# Mutating a nanobody against a DUF2288 protein

The target is a DUF2288 domain-containing protein from Cyanobacteriota.

Target sequence: MSDLRAELTQSVDEAEWEWLIPHVQRDAVILVTPGLSLVDVGEALASDNSQSVQQWIDEQLITKPSIDQVGKWNGDRQKRFHTLILQPFVLVQEIAA

Starting nanobody, numbered sequentially: QVQLQESGGGLVQAGGSLRLSCAASGQTSSIIVEGWFRQAPGKEREFVALILVRNGRTYYADSVQGRFTISRDNAETTVYLQMNSLKPEDTAVYYCAAKGRENTYEGYYGYYWGQGTQVTVSS

The predicted pose of the binder on its target:
């Protein structure tokens, strides 16, 4: 799906933690570990590649933000993330500090 | 808990090669992901390479793809980074990182970290 991948790549954006808070509250945020591509994850979700998604979940390469992570980020509301909106989800990845 | 110790850093001329090692100790059976990150002076720490313990699948930063190879010795819980065709921009402190099955937020990105090893590539 080269056209899908191109669309997802163009949709990657940046946002501050404060923008993400409501999406965390609705349980829509998927946190992607450094090294795994947001576009790869988005493509797998959009194309129903459940084997790749399940593998990443099992290996904790994609997760929900933990209570401890949210607590830390609430102290730094301007912390920035790469984002990819793939309704109903918001895929996010910490920008290296 | 897991402790990580890097080795193999040093000074090398551009175009040269270097191999980094990272030995893990402690509760190493809980490790599910291992990898390498680097940080140059005045820059943010950046991802270099990652390897999954279960199936050996690897991921690389674009800047090192085709030049660096991550591998793991399952028997010794040691991960390696073979760095070929080194460039001056590869100069950085290289950090070994590991993620455990029990996901606790104790370190940067939720990983355990080593102390770092300096790699310097002279032109």
């Amino acid at each position: 799906m080269s056209d899908l991948r191109a669309e997802l790549t163009q949709s990657v954006d940046e946002a501050e933690w404060e923008w993400l808070i409501p999406h965390v509250q609705r349980d829509a945020v998927i946190l992607v570990t450094p090294g795994l591509s947001l576009v790869d994850v988005g493509e797998a979700l959009a194309s129903d590649n459940s084997q790749s998604v399940q593998q990443w979940i099992d290996e904790q390469l994609i997760t929900k933000p933990s209570i401890d992570q949210v607590g830390k980020w609430n102290g730094d509301r301007q912390k920035r993330f790469h984002t990819l909106i793939l309704q109903p989800f918001v895929l996010v990845q910490e920008i290296a500090a | 808990q897991v402790q990580l110790q890097e080795s193999g850093g040093g000074l090398v001329q551009a175009g040269g090669s270097l191999r980094l090692s990272c030995a893990a100790s402690g509760q190493t059976s809980s490790i599910i992901v291992e990898g390498w990150f680097r940080q140059a002076p005045g820059k943010e720490r950046e991802f270099v390479a990652l390897i999954l313990v279960r199936n050996g699948r690897t991921y690389y930063a674009d800047s090192v793809q085709g030049r660096f190879t991550i591998s793991r010795d399952n028997a010794e819980t040691t991960v390696y980074l073979q760095m070929n065709s080194l460039k001056p921009e590869d100069t950085a402190v290289y950090y070994c990182a590991a993620k455990g099955r029990e996901n606790t937020y104790e370190g940067y990105y939720g990983y355990y970290w080593g102390q770092g090893t300096q790699v310097t590539v002279s032109s």

All structures and binding effects here are computed, not measured.

1. L52I changes a CDR2 leucine that rests against target Glu59 and Leu61. Carrying it, the nanobody is predicted to bind more strongly, and it becomes the running best. Isoleucine keeps both contacts, while binder Arg57 gains a salt bridge to target Glu59 and binder Tyr59 moves its hydrogen bond there from target Trp56. The different branching may help these neighbours settle.

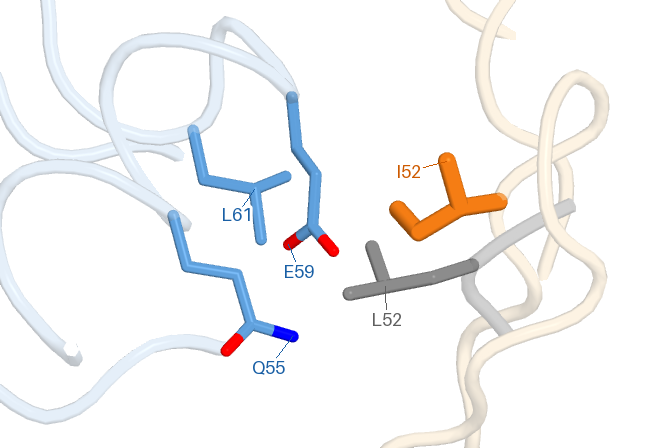
L52I beside target Gln55, Glu59 and Leu61, with the old side chain gray, the new one orange and target residues blue. These views use one predicted model apiece and draw its polar contacts as dashes; the text follows the consensus of the predictions, so the two can differ.

2. L50M/N55T alters two CDR2 residues: Leu50 grazes target Pro34 and Leu61, and Asn55 hydrogen-bonds to target Glu59. Predicted binding improves, and both mutations stay. Met50 nestles against target Gly35 and Leu61, while Thr55 gives up the hydrogen bond. Flexible methionine may fill the space better, though neither mutation is tested alone.

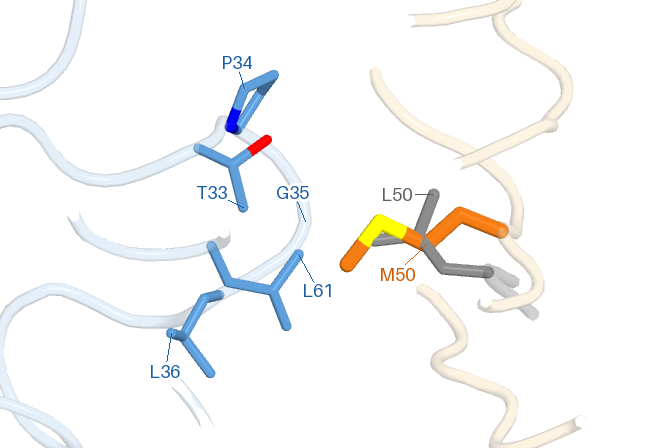
L50M near target Pro34, Gly35, Leu36 and Leu61.

3. Y109F removes the hydroxyl from a CDR3 tyrosine that contacts target Pro34 and Glu94, with a backbone hydrogen bond to the latter. The computed effect is neutral, so Tyr109 stays. Phenylalanine loses that bond but keeps both partners and meets target Ala96, suggesting the hydroxyl is dispensable.

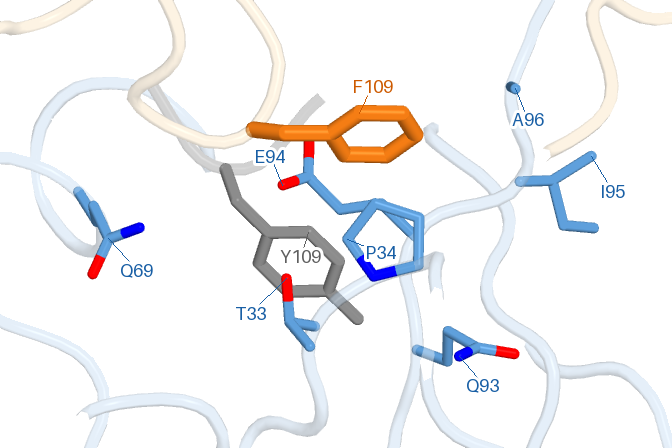
Y109F near target Pro34, Glu94 and Ala96.

4. I52R/Y108F replaces Ile52, next to target Glu59 and Leu61, and CDR3 Tyr108, next to target Ala96. The pair sharply decreases predicted affinity and is dropped. The binder can no longer be placed reliably. A long, charged arginine may suit the greasy Leu61 poorly, but the two effects cannot be separated.

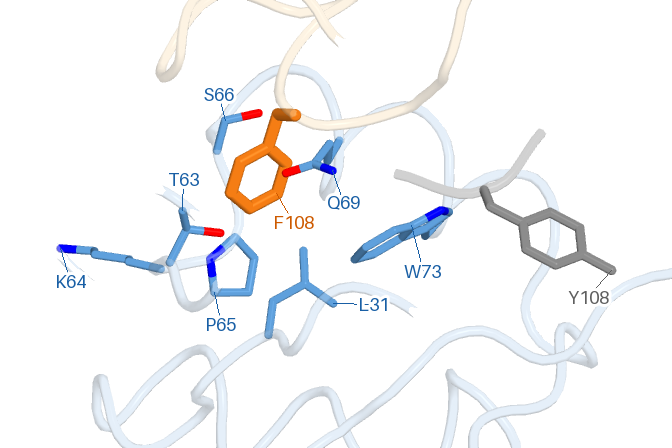
Y108F overlaid on the earlier pose, near target Leu31, Pro65, Gln69 and Trp73.

5. Y108V shrinks that same tyrosine beside target Ala96. The nanobody is expected to bind more tightly, giving a new running best. Valine finds no lasting partner, but binder Lys99 and Tyr111 now lean on target Thr33, and Tyr111 shifts its hydrogen bond from Thr33 to the backbone of target Pro34. Removing bulk may let CDR3 seat better.

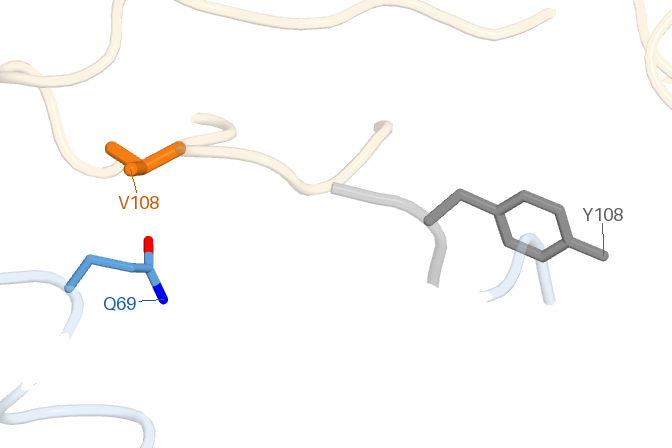
Y108V near target Gln69, with the old binder overlaid on the new pose.

6. M50Y puts a ring where methionine contacts target Gly35, Leu36 and Leu61. Modelled binding is worse, so Met50 remains. Tyrosine holds only Leu61, and binder Tyr111 loses its hydrogen bond to target Pro34. The rigid ring probably follows this loop less well.

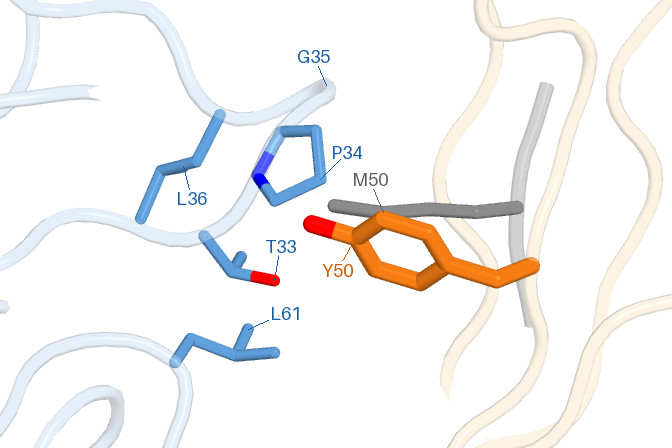
M50Y near target Gly35, Leu36 and Leu61.

7. I32P/Y105W changes CDR1 Ile32, which sits against target Gln60, and CDR3 Tyr105, against target Asp68 and Lys72. The predicted effect is strongly negative, and neither is kept. Pro32 has no stable contact, Trp105 moves to target Ile57, and binder Lys99 and Tyr111 leave target Thr33. Proline's constrained backbone or tryptophan's bulk could be responsible.

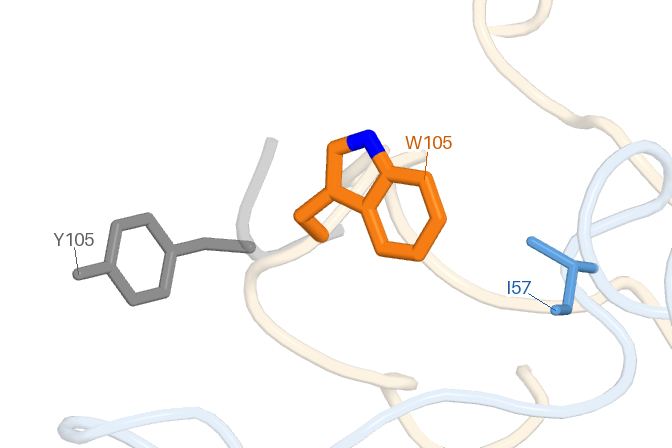
Y105W near target Ile57, with the old binder overlaid on the new pose.

8. I32T makes the residue against target Gln60 smaller and more polar. This decreases computed affinity, so Ile32 stays. Threonine only skims Gln60, and the CDR3 contacts gained in round 5 disappear. Isoleucine's larger nonpolar surface may help brace the neighbouring loop.

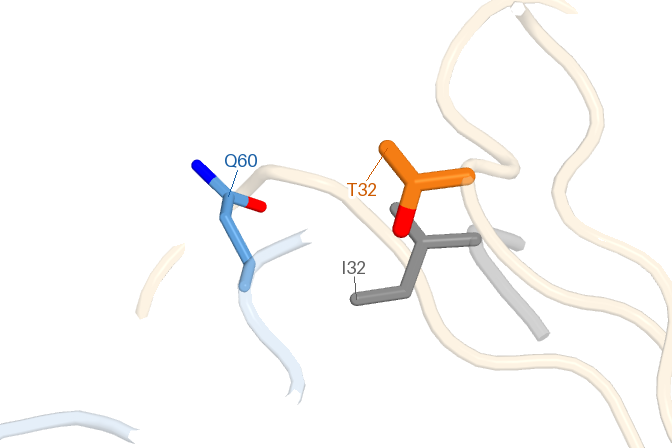
I32T beside target Gln60.

9. E102V/Y111F alters CDR3 Glu102, which meets target Ser66, and Tyr111, which contacts target Thr33 and Pro34 and hydrogen-bonds to the latter's backbone. The variant is predicted to bind much like the running best and is set aside. Val102 brushes target Gln60 and Ser66, while Phe111 keeps only Pro34. A new hydrogen bond from binder Lys99 to the backbone of target Gln60 may offset the losses.

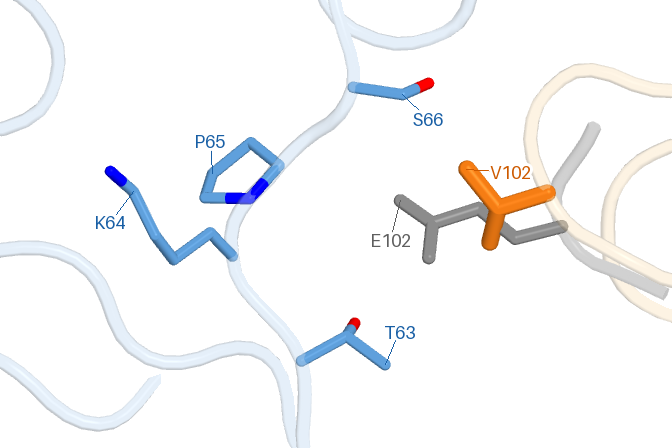
E102V near target Thr63, Lys64, Pro65 and Ser66.

10. Y105F/Y111W swaps the rings at Tyr105, beside target Asp68 and Lys72, and Tyr111, beside target Thr33 and Pro34. Predicted binding is weaker, and the pair is discarded. Phe105 loses steady contact, Trp111 retains only Pro34, and binder Lys99 leaves Thr33. Tryptophan may be too large here, though either mutation could be at fault.

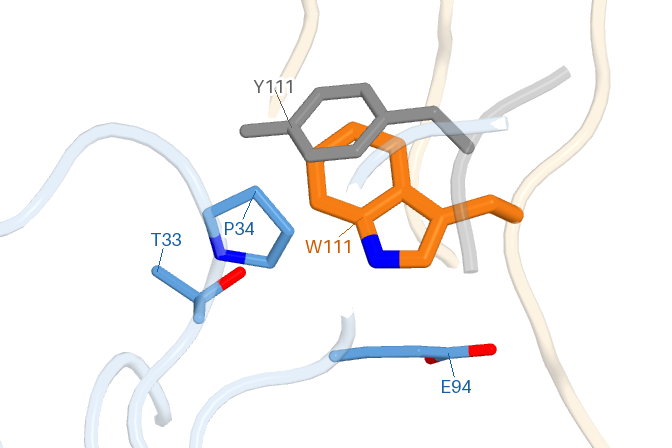
Y111W near target Thr33, Pro34 and Glu94.

11. M50L/I52A changes Met50, against target Gly35, Leu36 and Leu61, and Ile52, against target Glu59 and Leu61. The modelled effect is heavily negative, so the running best stands. Leu50 hardly reaches Leu61, Ala52 loses it, and the round 5 contacts go too. Binder Thr55 gains a hydrogen bond to Glu59, which apparently cannot make up for the lost hydrophobic cover.

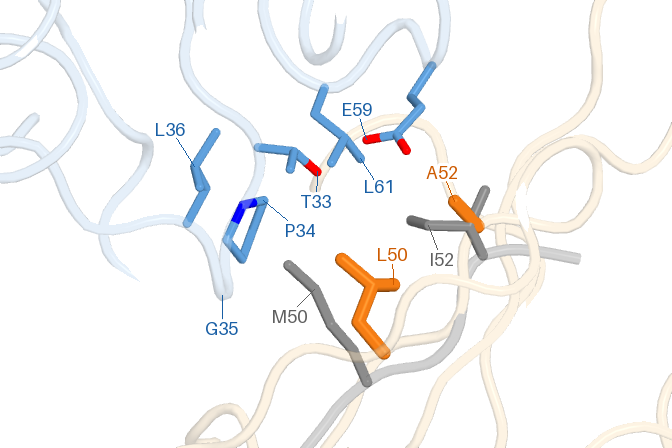
M50L/I52A near target Gly35, Leu36, Glu59 and Leu61.

12. I52L/R54Q restores leucine beside target Glu59 and Leu61 and replaces CDR2 Arg54, which grazes target Asp58. Predicted affinity falls, and neither is kept. Leu52 misses Leu61, Gln54 has no regular partner, and the round 5 contacts again vanish. This fits round 1's preference for isoleucine, although losing a positive charge near Asp58 may contribute.

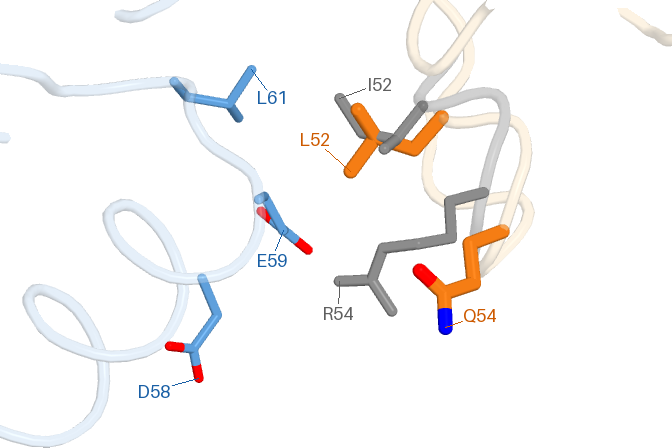
I52L/R54Q near target Asp58, Glu59 and Leu61.

13. Y105G/Y111F removes the side chain against target Asp68 and Lys72, plus the hydroxyl from the tyrosine at target Thr33 and Pro34. The nanobody is predicted to bind more strongly, and both mutations join the running best. The pose shifts: Gly105 just skims Lys72, Phe111 holds Pro34, and binder Asn103 and Val108 reach target Gln69 and Ala96, respectively. Glycine may free CDR3 to rearrange, but neither mutation is isolated.

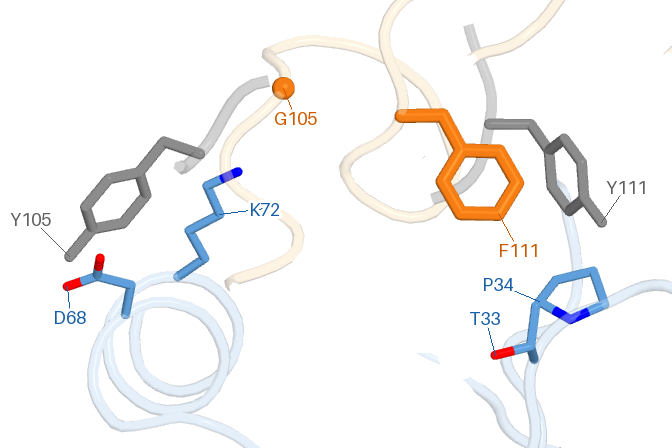
Y105G/Y111F near target Thr33, Pro34, Asp68 and Lys72.

14. R54K keeps the positive charge on a residue in light contact with target Asp58. Computed binding is equivalent, so Arg54 stays. Lysine makes no persistent contact, suggesting that this position lies at the fringe of the interface.

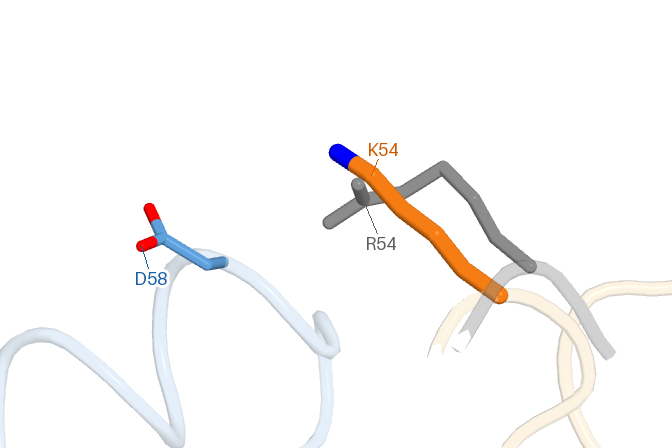
R54K near target Asp58.

15. Y59D/Y109L replaces two tyrosines. CDR2 Tyr59 lies against target Trp56, Glu59 and Leu61 and hydrogen-bonds to Glu59, while Tyr109 covers target Pro34, Glu94 and Ala96. The predicted effect is severely negative, and both are rejected. No dependable binding pose emerges. Losing two broad rings is a plausible cause, and aspartate could also repel target Glu59.

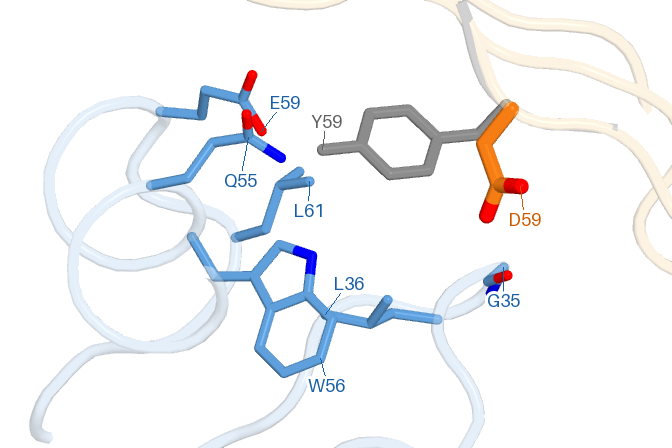
Y59D overlaid on the earlier pose, near target Trp56, Glu59 and Leu61.

16. K99H/R101Q changes two CDR3 residues. Lys99 contacts target Thr33 and hydrogen-bonds to the backbone of target Gln60, and Arg101 lies along Gln60. Expected affinity decreases, so both originals remain. His99 and Gln101 hydrogen-bond to Thr33 and Gln60, respectively, but the binder shifts. Its framework meets target Ala96 and Ala97, while contacts with target Gly35, Trp56 and Gln69 are lost. The longer, charged side chains may hold the earlier orientation better.

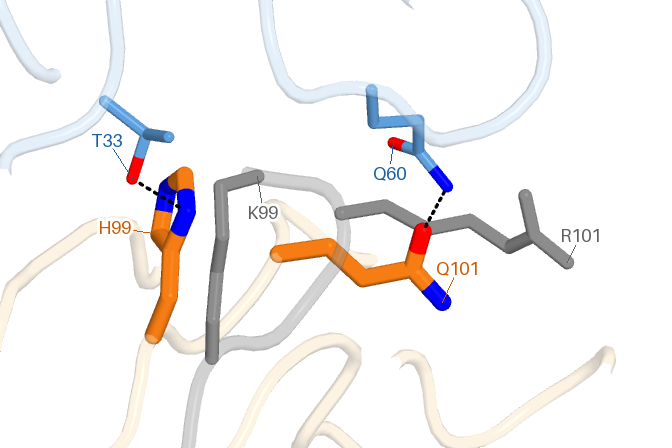
K99H/R101Q near target Thr33 and Gln60.

17. T55P/G105R alters Thr55 and Gly105, which lightly touch target Glu59 and Lys72, respectively. The variant is predicted to bind far more weakly and is dropped. Pro55 still grazes Glu59, but Arg105 finds no firm partner, the pose moves, and contacts with target Trp56, Glu59 and Gln69 are lost elsewhere. Both mutations restrict the backbone, which may disturb the loops.

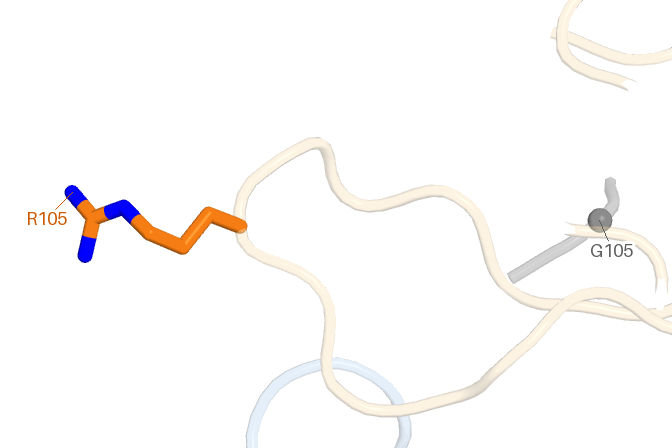
G105R, with the old binder overlaid on the new pose and no target residue close enough to draw.

The best design overall comes from round 13 and carries L50M/L52I/N55T/Y105G/Y108V/Y111F. It is predicted to bind far better than the starting nanobody, with a confidently modelled interface.

Final sequence: QVQLQESGGGLVQAGGSLRLSCAASGQTSSIIVEGWFRQAPGKEREFVAMIIVRTGRTYYADSVQGRFTISRDNAETTVYLQMNSLKPEDTAVYYCAAKGRENTGEGVYGFYWGQGTQVTVSS

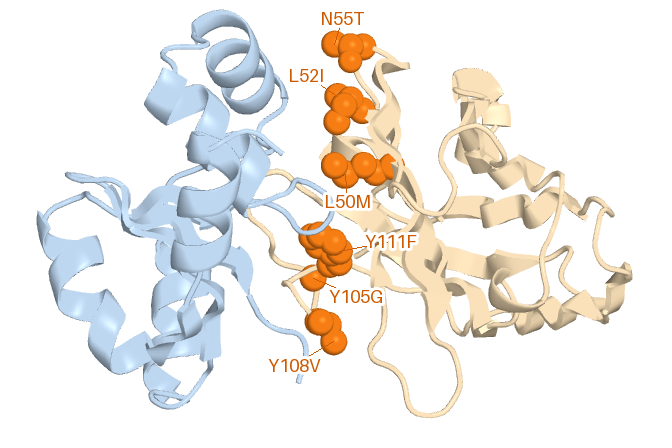
The final complex, with the target pale blue, the binder pale orange and the mutated side chains as orange spheres.

For this target, the predictions favor hydrophobic cover over Leu61, supplied by flexible Met50, branched Ile52 and aromatic Tyr59 on the binder. Next door, target Glu59 takes a salt bridge from binder Arg57 and a hydrogen bond from Tyr59. Target Gln60 is best met by nonpolar Ile32 and long, basic Lys99 and Arg101.

Target Pro34 suits aromatic rings, here binder Phe37, Tyr109 and Phe111, and hydroxyls at 109 and 111 appear optional. Elsewhere in CDR3, the predictions favor less bulk: valine at 108 and, alongside Phe111, glycine at 105, an arrangement that brings binder Asn103 against target Gln69.

They argue against tyrosine at binder position 50 and threonine at 32. With less certainty, since these mutations come in pairs, they also disfavor arginine or alanine at 52, proline at 32 or 55, tryptophan at 105 or 111, arginine at 105, and giving up the rings at 59 and 109.